# Shaping a small binder for ribulose-phosphate 3-epimerase

The target is ribulose-phosphate 3-epimerase from Planctomycetota, an enzyme of the pentose phosphate pathway. The site is a patch of helices and loops near its C-terminus, where prolines, alanines and a leucine lie among charged side chains.

Target sequence: MHRRQELLRTDRRVLVAPSVLSADFTRLGEECRSAVAAGGDLLHVDVMDGHFVPNLSMGPAICAAVRRAVPNTCIDVHLMVTDPAHFVRPFAEAGADHLQFHAEVVRDPGSLAASIRAAGMTPGVVLNPDTPAEACFDALAHVDTVMLMGVHPGYSGQSFIPSVLSKGPAIRARMTPAQRLMIDGGVSPATAAACRDAGCDVLISASAFFGAADRAAVARALRG

Starting binder, 64 residues long: MNERAERMLNAAKKEFPNVSEEFLKSWGSLYYYKLILAGKDDIDDEELEKKFIKWLKKVFKELQ

Modelled complex:
């Protein structure tokens, strides 16, 4: 297991994962280095295919650029795609460490998780806001993380959906100490405490982090 | 742990009689786990129950 991947399994602190979706892409390398210097423990890359969600974002080329910019930082890839199996090898080659797939598009999470591990990455499963906690239970034996979506993926300008946090305790109770509960969408200093209270220990933040004048202060506020 | 969990559940049921037992159990288990991680579990049962109830009131507000 690569040292970059050990962070998700062994570090017991609340982790901060800036999402590069809100970085200035004209300066992506510097934005990534700045995010890590400011206290980002890992970087989050959002991949949208226009079918699972009605938007396009970025792919393996951007993931590879992030890897070049921050050779030693864990890269977490969130696949908002209808066919996540197709993207295992491309993102492994691009330098991803952690690859997350949506429960809503995968019937056999064990098989997909095994292919992710065989490619040298760690797997995670993601739940949309309206998807009940039970949808990830079959995946728990196979994945390192569960991620709750705090907004409906693929749309901009959404407010955090607090009720998604109701899933936290049931999922956490079925996890081992080596597994992480993550939260993405609407995560900011204003919502971070609620996320932590629900058992989330990896907090993904995009515009609230990259748009801040003092990114280190945001990282501290998310961490608690 | 099982005895403390039962005390926490009973205290929460009295305070929130209209909330399902399953909900109170899962949030109670999470609360105690977080207390252990923070190194703050060296408290008596009465204090634990009071802190848990206070925290649940905060949680219910956060979930709105």

Every structure and every effect on binding here is computed, not measured.

At the start, the binder's second helix presents Trp27, Leu30 and Lys34 to the target around Pro169, Arg172 and the stretch from Arg196 to Gly199. Its third helix sets Trp55, Lys58, Glu62 and Leu63 along the target's Leu165, Ala194 and Asp197. Each round swaps one or more binder residues in the best design so far.

## The two helices around target Asp197

Round 1 swaps Leu30 to Ile, Lys34 to Gln and Glu62 to Tyr. Leu30 nestles among the target's Pro169, Arg172, Ala198 and Gly199. Lys34 hydrogen-bonds to the backbone of target Arg196 and leans on Asp197, while Glu62 touches Ala194. Following these swaps, the target is predicted to be bound worse than by the starting design. The model cannot place the variant reliably, and no single swap can be blamed. All three are dropped.

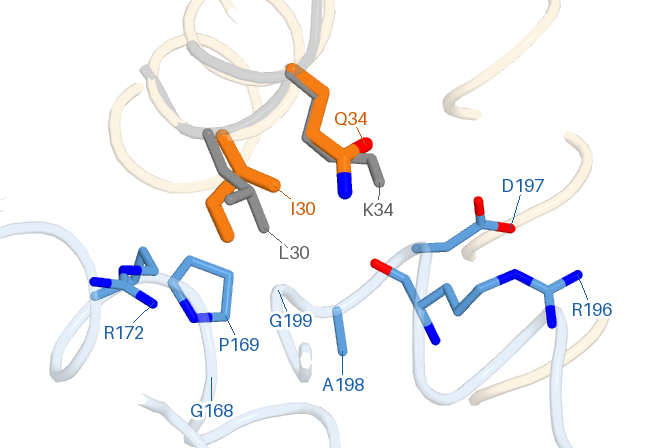
Leu30 to Ile and Lys34 to Gln on the earlier pose, with old side chains gray, new ones orange and target residues, including Pro169 and Arg196, blue. Dashes in these pictures mark polar contacts in a single prediction; the description keeps to bonds found in a majority of the models.

Round 2 swaps Trp55 to Phe. The tryptophan rests against target Asp197 and hydrogen-bonds to it. Per the model, the swap probably enhances recognition of the target. Phenylalanine keeps the contact but has no ring NH to donate, which suggests that the hydrogen bond is dispensable and a smaller ring fits more comfortably. Phe55 is kept.

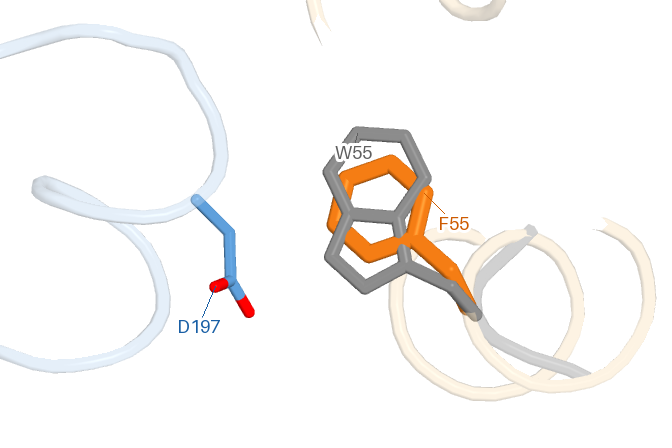
Trp55 to Phe beside target Asp197.

Round 3 combines Leu30 to Ser, Lys34 to Asn and Leu63 to Met. Leu30 sits between target Pro169 and Ala198, Lys34 bonds to the Arg196 backbone, and Leu63 touches Leu165. The predicted effect on binding, judged against the best design so far, is a large reduction, with no dependable pose. Serine may offer too little nonpolar surface and asparagine too little reach, though the effects cannot be separated. None is kept.

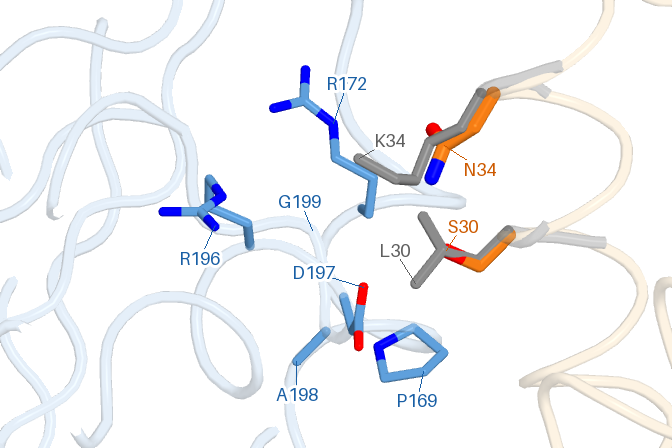
Leu30 to Ser and Lys34 to Asn, overlaid on the earlier pose near target Pro169, Arg172 and Arg196.

Round 4 swaps Glu62 to Phe. The glutamate touches target Ala194 and Asp197, putting one negative charge next to another. With this change, the computed outcome for binding is a large improvement. Phenylalanine holds on to those neighbors and also reaches target Leu165. It likely helps both by removing repulsion and by covering nonpolar surface. Phe62 is carried forward.

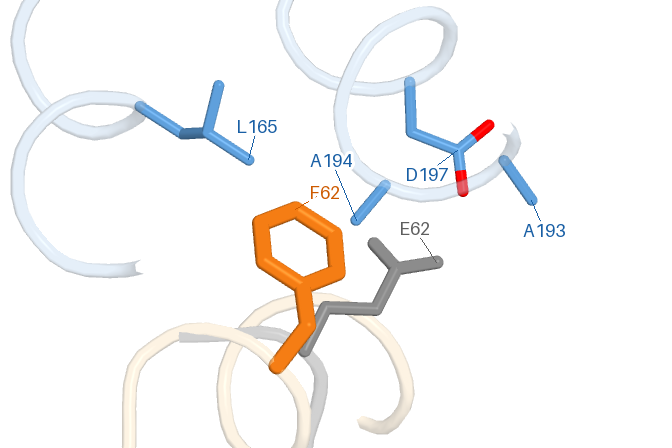
Glu62 to Phe with target Leu165, Ala194 and Asp197.

## Along the binder's second helix

Round 5 swaps Lys34 to Gln alone. The lysine lies against target Asp197 and donates a hydrogen bond to the Arg196 backbone. The swap is predicted to impair binding severely, and the binder has no clear placement. Glutamine can donate hydrogen bonds too, so lysine's length or its positive charge near the aspartate probably matters. Lys34 stays.

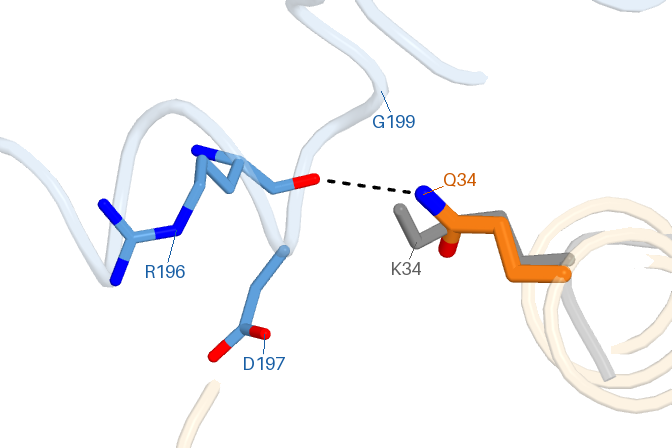
Lys34 to Gln near target Arg196, Asp197 and Gly199.

Round 6 swaps Leu30 to Glu, in the niche formed by target Pro169, Arg172, Ala198 and Gly199. Following this swap, the target is expected to be bound far worse than by the best design so far. No trustworthy pose emerges. Although Arg172 offers an opposite charge, the niche is largely nonpolar, and stripping water from a carboxylate there is probably costly. The swap is dropped.

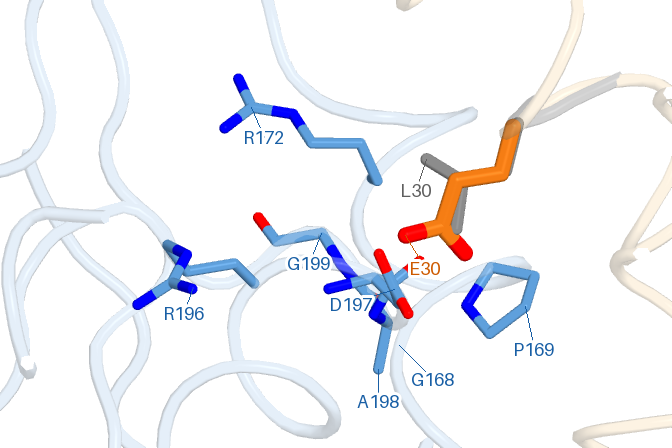
Leu30 to Glu on the earlier pose, among target Pro169, Arg172, Ala198 and Gly199.

Round 7 swaps Leu30 to Tyr, replacing the same leucine contacts with an aromatic side chain. Per the model, this probably impairs recognition of the target greatly, and the binder's position becomes uncertain. The ring may be too bulky so close to the target's backbone. Together with the glutamate result, this suggests that both size and nonpolar character count. Leu30 stays.

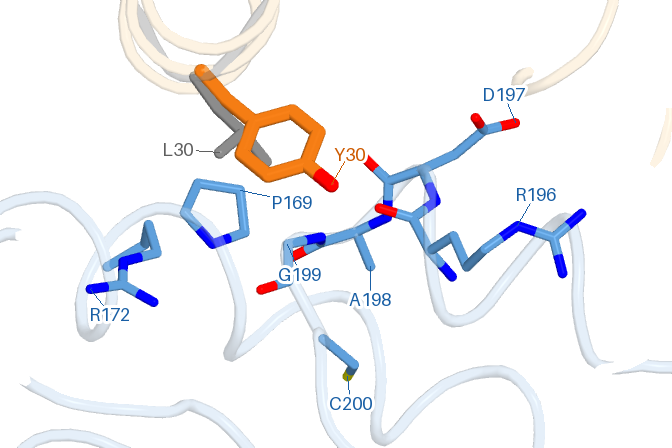
Leu30 to Tyr, overlaid on the earlier pose by target Pro169, Arg172 and Gly199.

Round 8 swaps Tyr32 to Glu, at a second-helix position with no lasting target contact. The computed effect on binding, against the best design so far, is an improvement. Glutamate makes no lasting contact either, so the interface does not explain the gain; an effect on the binder's own fold is one possibility. Glu32 is kept.

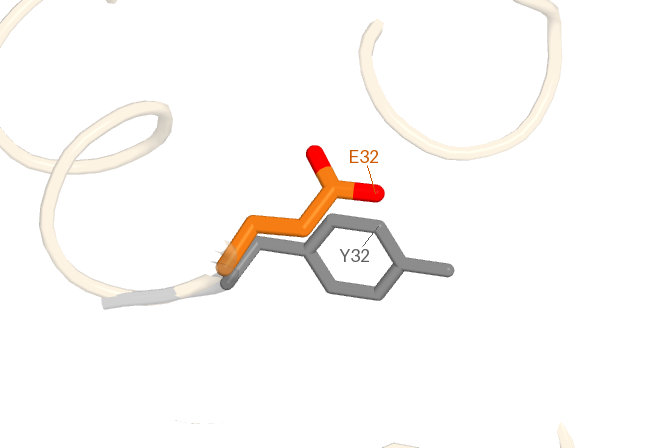
Tyr32 to Glu, with no target residue near enough to draw.

Round 9 swaps Ser26 to Tyr. The serine only grazes target Pro169. Once the change is made, the predicted outcome for binding is a steep decline, and the model settles on no convincing complex. A small residue already brushing the target probably leaves too little room for a tyrosine ring. Ser26 stays.

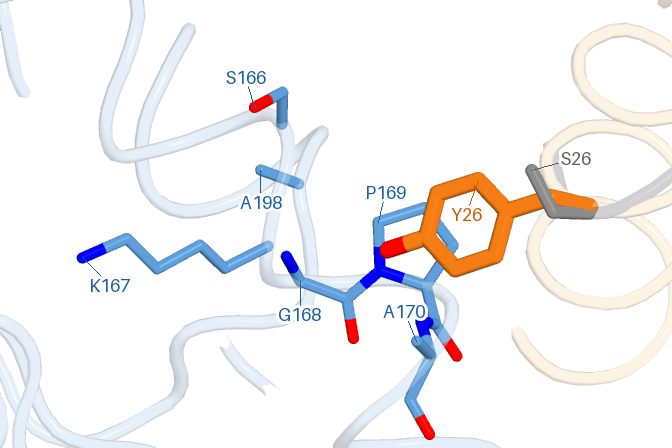
Ser26 to Tyr on the earlier pose, near target Ser166, Pro169 and Ala170.

## The Pro169 patch and the binder's N-terminus

Round 10 swaps Trp27 to Tyr, Tyr33 to Arg and Lys58 to Glu. Trp27 spans target Pro169 and Ala198, Tyr33 leans on Arg172, and Lys58 forms a salt bridge with Asp197. Together the swaps are predicted to impair binding severely, leaving no reliable pose. The smaller ring may cover less surface, and the other swaps each bring like charges together, but their shares are unknown. All are dropped.

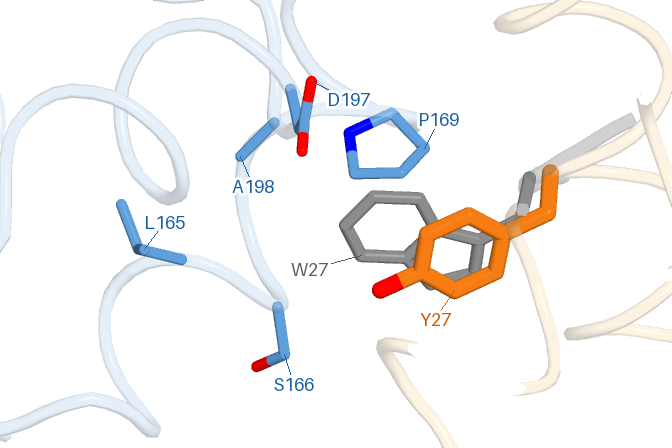
Trp27 to Tyr, overlaid on the earlier pose with target Leu165, Pro169 and Ala198.

Round 11 swaps Asn2 to Ser in the binder's N-terminal loop, where the asparagine has no regular contact with the target. Following the swap, the target is predicted to be bound about as well as by the best design so far. Serine finds no partner either, which fits the neutral result. The swap is not adopted in this round.

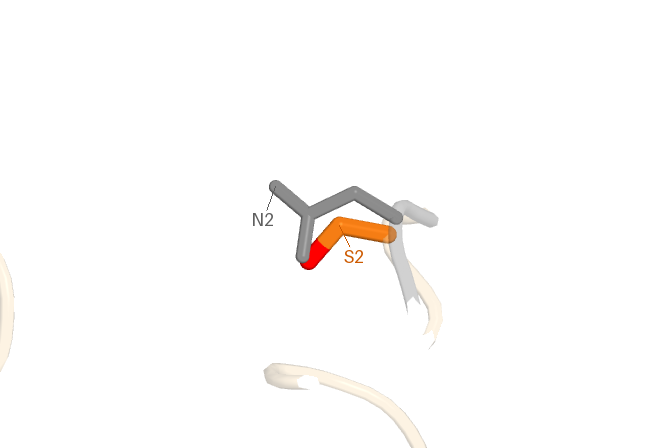
Asn2 to Ser, with no target residue within drawing range.

Round 12 swaps Trp27 to Phe, changing only the ring that covers target Pro169 and Ala198. Per the model, recognition of the target probably suffers greatly, and the complex is left poorly defined. Being aromatic is apparently not enough here: the patch may need tryptophan's broader double ring. Trp27 stays.

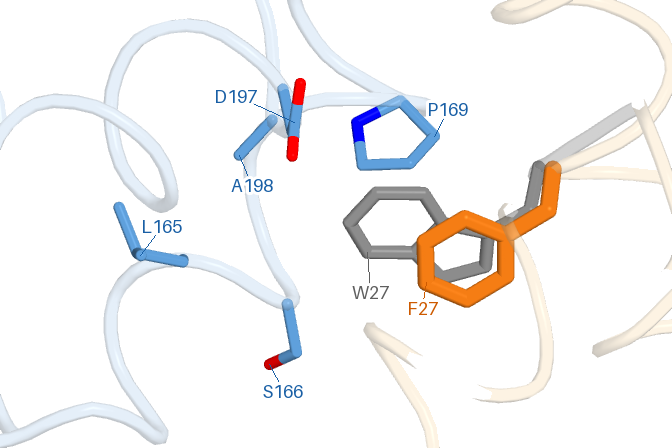
Trp27 to Phe on the earlier pose, beside target Leu165, Pro169 and Ala198.

## Across the face, from target Ser166 to Ala198

Round 13 combines Asn2 to Ser, Phe23 to Glu in the second helix and Val59 to Met in the third. None of the old residues touches the target consistently. The predicted effect on binding, relative to the best design so far, is an improvement, and all three are kept.

Met59 now lies against target Asp197, and Glu23 just brushes Ser166. Elsewhere, binder Ser26 settles onto Pro169 and Phe62 reaches target Phe160 and Pro162. Binder Tyr33 leaves Arg172, while Asp197 loses its contact with Lys34 and its salt bridge with Lys58. The extra packing may outweigh these losses. Since Ser2 is neutral alone, the other swaps are likelier contributors, but neither is isolated.

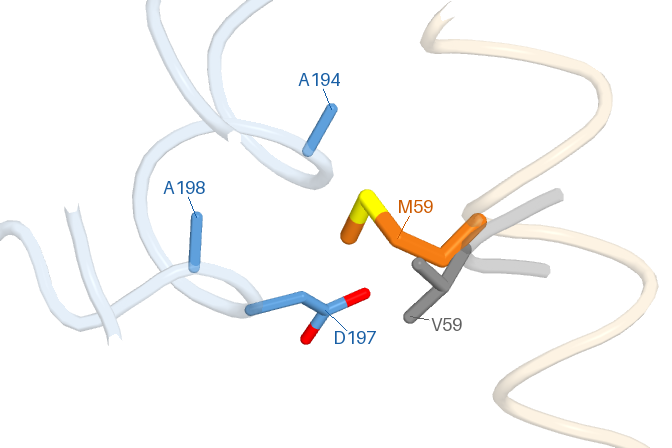
Val59 to Met beside target Ala194, Asp197 and Ala198.

Round 14 swaps Glu23 to Gln, Lys34 to Glu and Phe62 to Lys. Glu23 skims target Ser166, Lys34 bonds to the Arg196 backbone, and Phe62 covers Phe160, Pro162, Leu165 and Ala194. With these changes, the modelled outcome for binding is a sharp decline, without a credible pose. A charged glutamate cannot donate lysine's hydrogen bond, and lysine is a poor match for a nonpolar patch. Either could contribute, and the set is dropped.

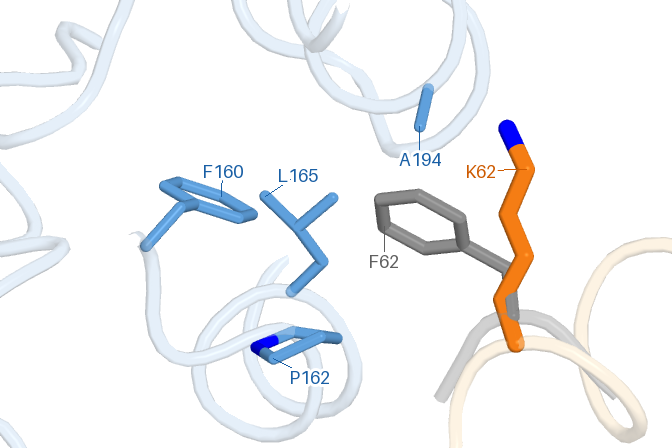
Phe62 to Lys on the earlier pose, among target Phe160, Pro162, Leu165 and Ala194.

Round 15 swaps Trp27 to Tyr alone, with the tryptophan still resting on target Pro169 and Ala198. The swap is predicted to impair binding greatly. Tyrosine keeps Pro169 but loses Ala198. Binder Met59 picks up Ala198 and Lys58 regains its salt bridge to target Asp197, yet these do not compensate. As with phenylalanine, a single ring seems too small for this patch. Trp27 stays.

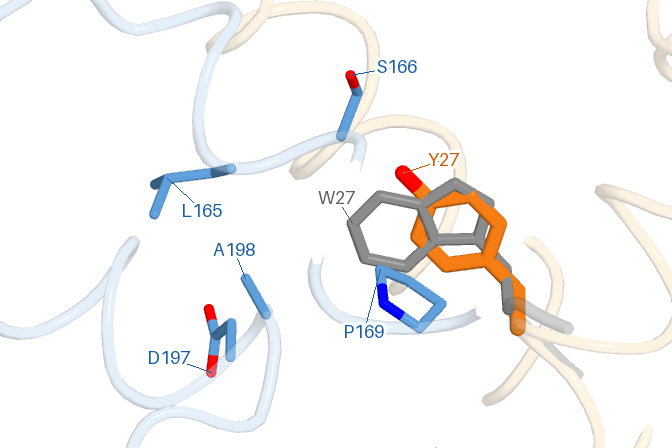
Trp27 to Tyr with target Leu165, Pro169 and Ala198.

## The whole interface

The best design overall comes from round 13 and is predicted to bind far better than the start. It carries Asn2 to Ser, Phe23 to Glu, Tyr32 to Glu, Trp55 to Phe, Val59 to Met and Glu62 to Phe.

Final sequence: MSERAERMLNAAKKEFPNVSEEELKSWGSLYEYKLILAGKDDIDDEELEKKFIKFLKKMFKFLQ

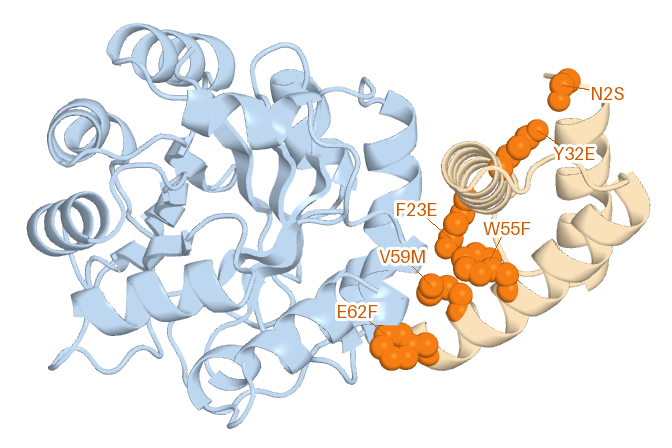
The final complex, with the target pale blue, the binder pale orange and side chains that differ from the start as orange spheres.

On the binder's second helix, the predictions favor a broad tryptophan at 27 across target Pro169 and Ala198, a medium-sized nonpolar leucine at 30, and a long, positive lysine at 34 reaching the Arg196 backbone. On the third helix, they favor phenylalanine at 62 over the target's nonpolar patch around Leu165 and Ala194, and phenylalanine over tryptophan at 55. Binder Met59 and Leu63 complete the packing, though neither is tested alone.

The predictions argue against bulk at binder position 26, smaller rings at 27, an acid or a large ring at 30, losing the lysine at 34, and a negative charge at 62 beside target Asp197. Overall, they favor closely fitted nonpolar side chains around a well-placed hydrogen bond to the target's backbone.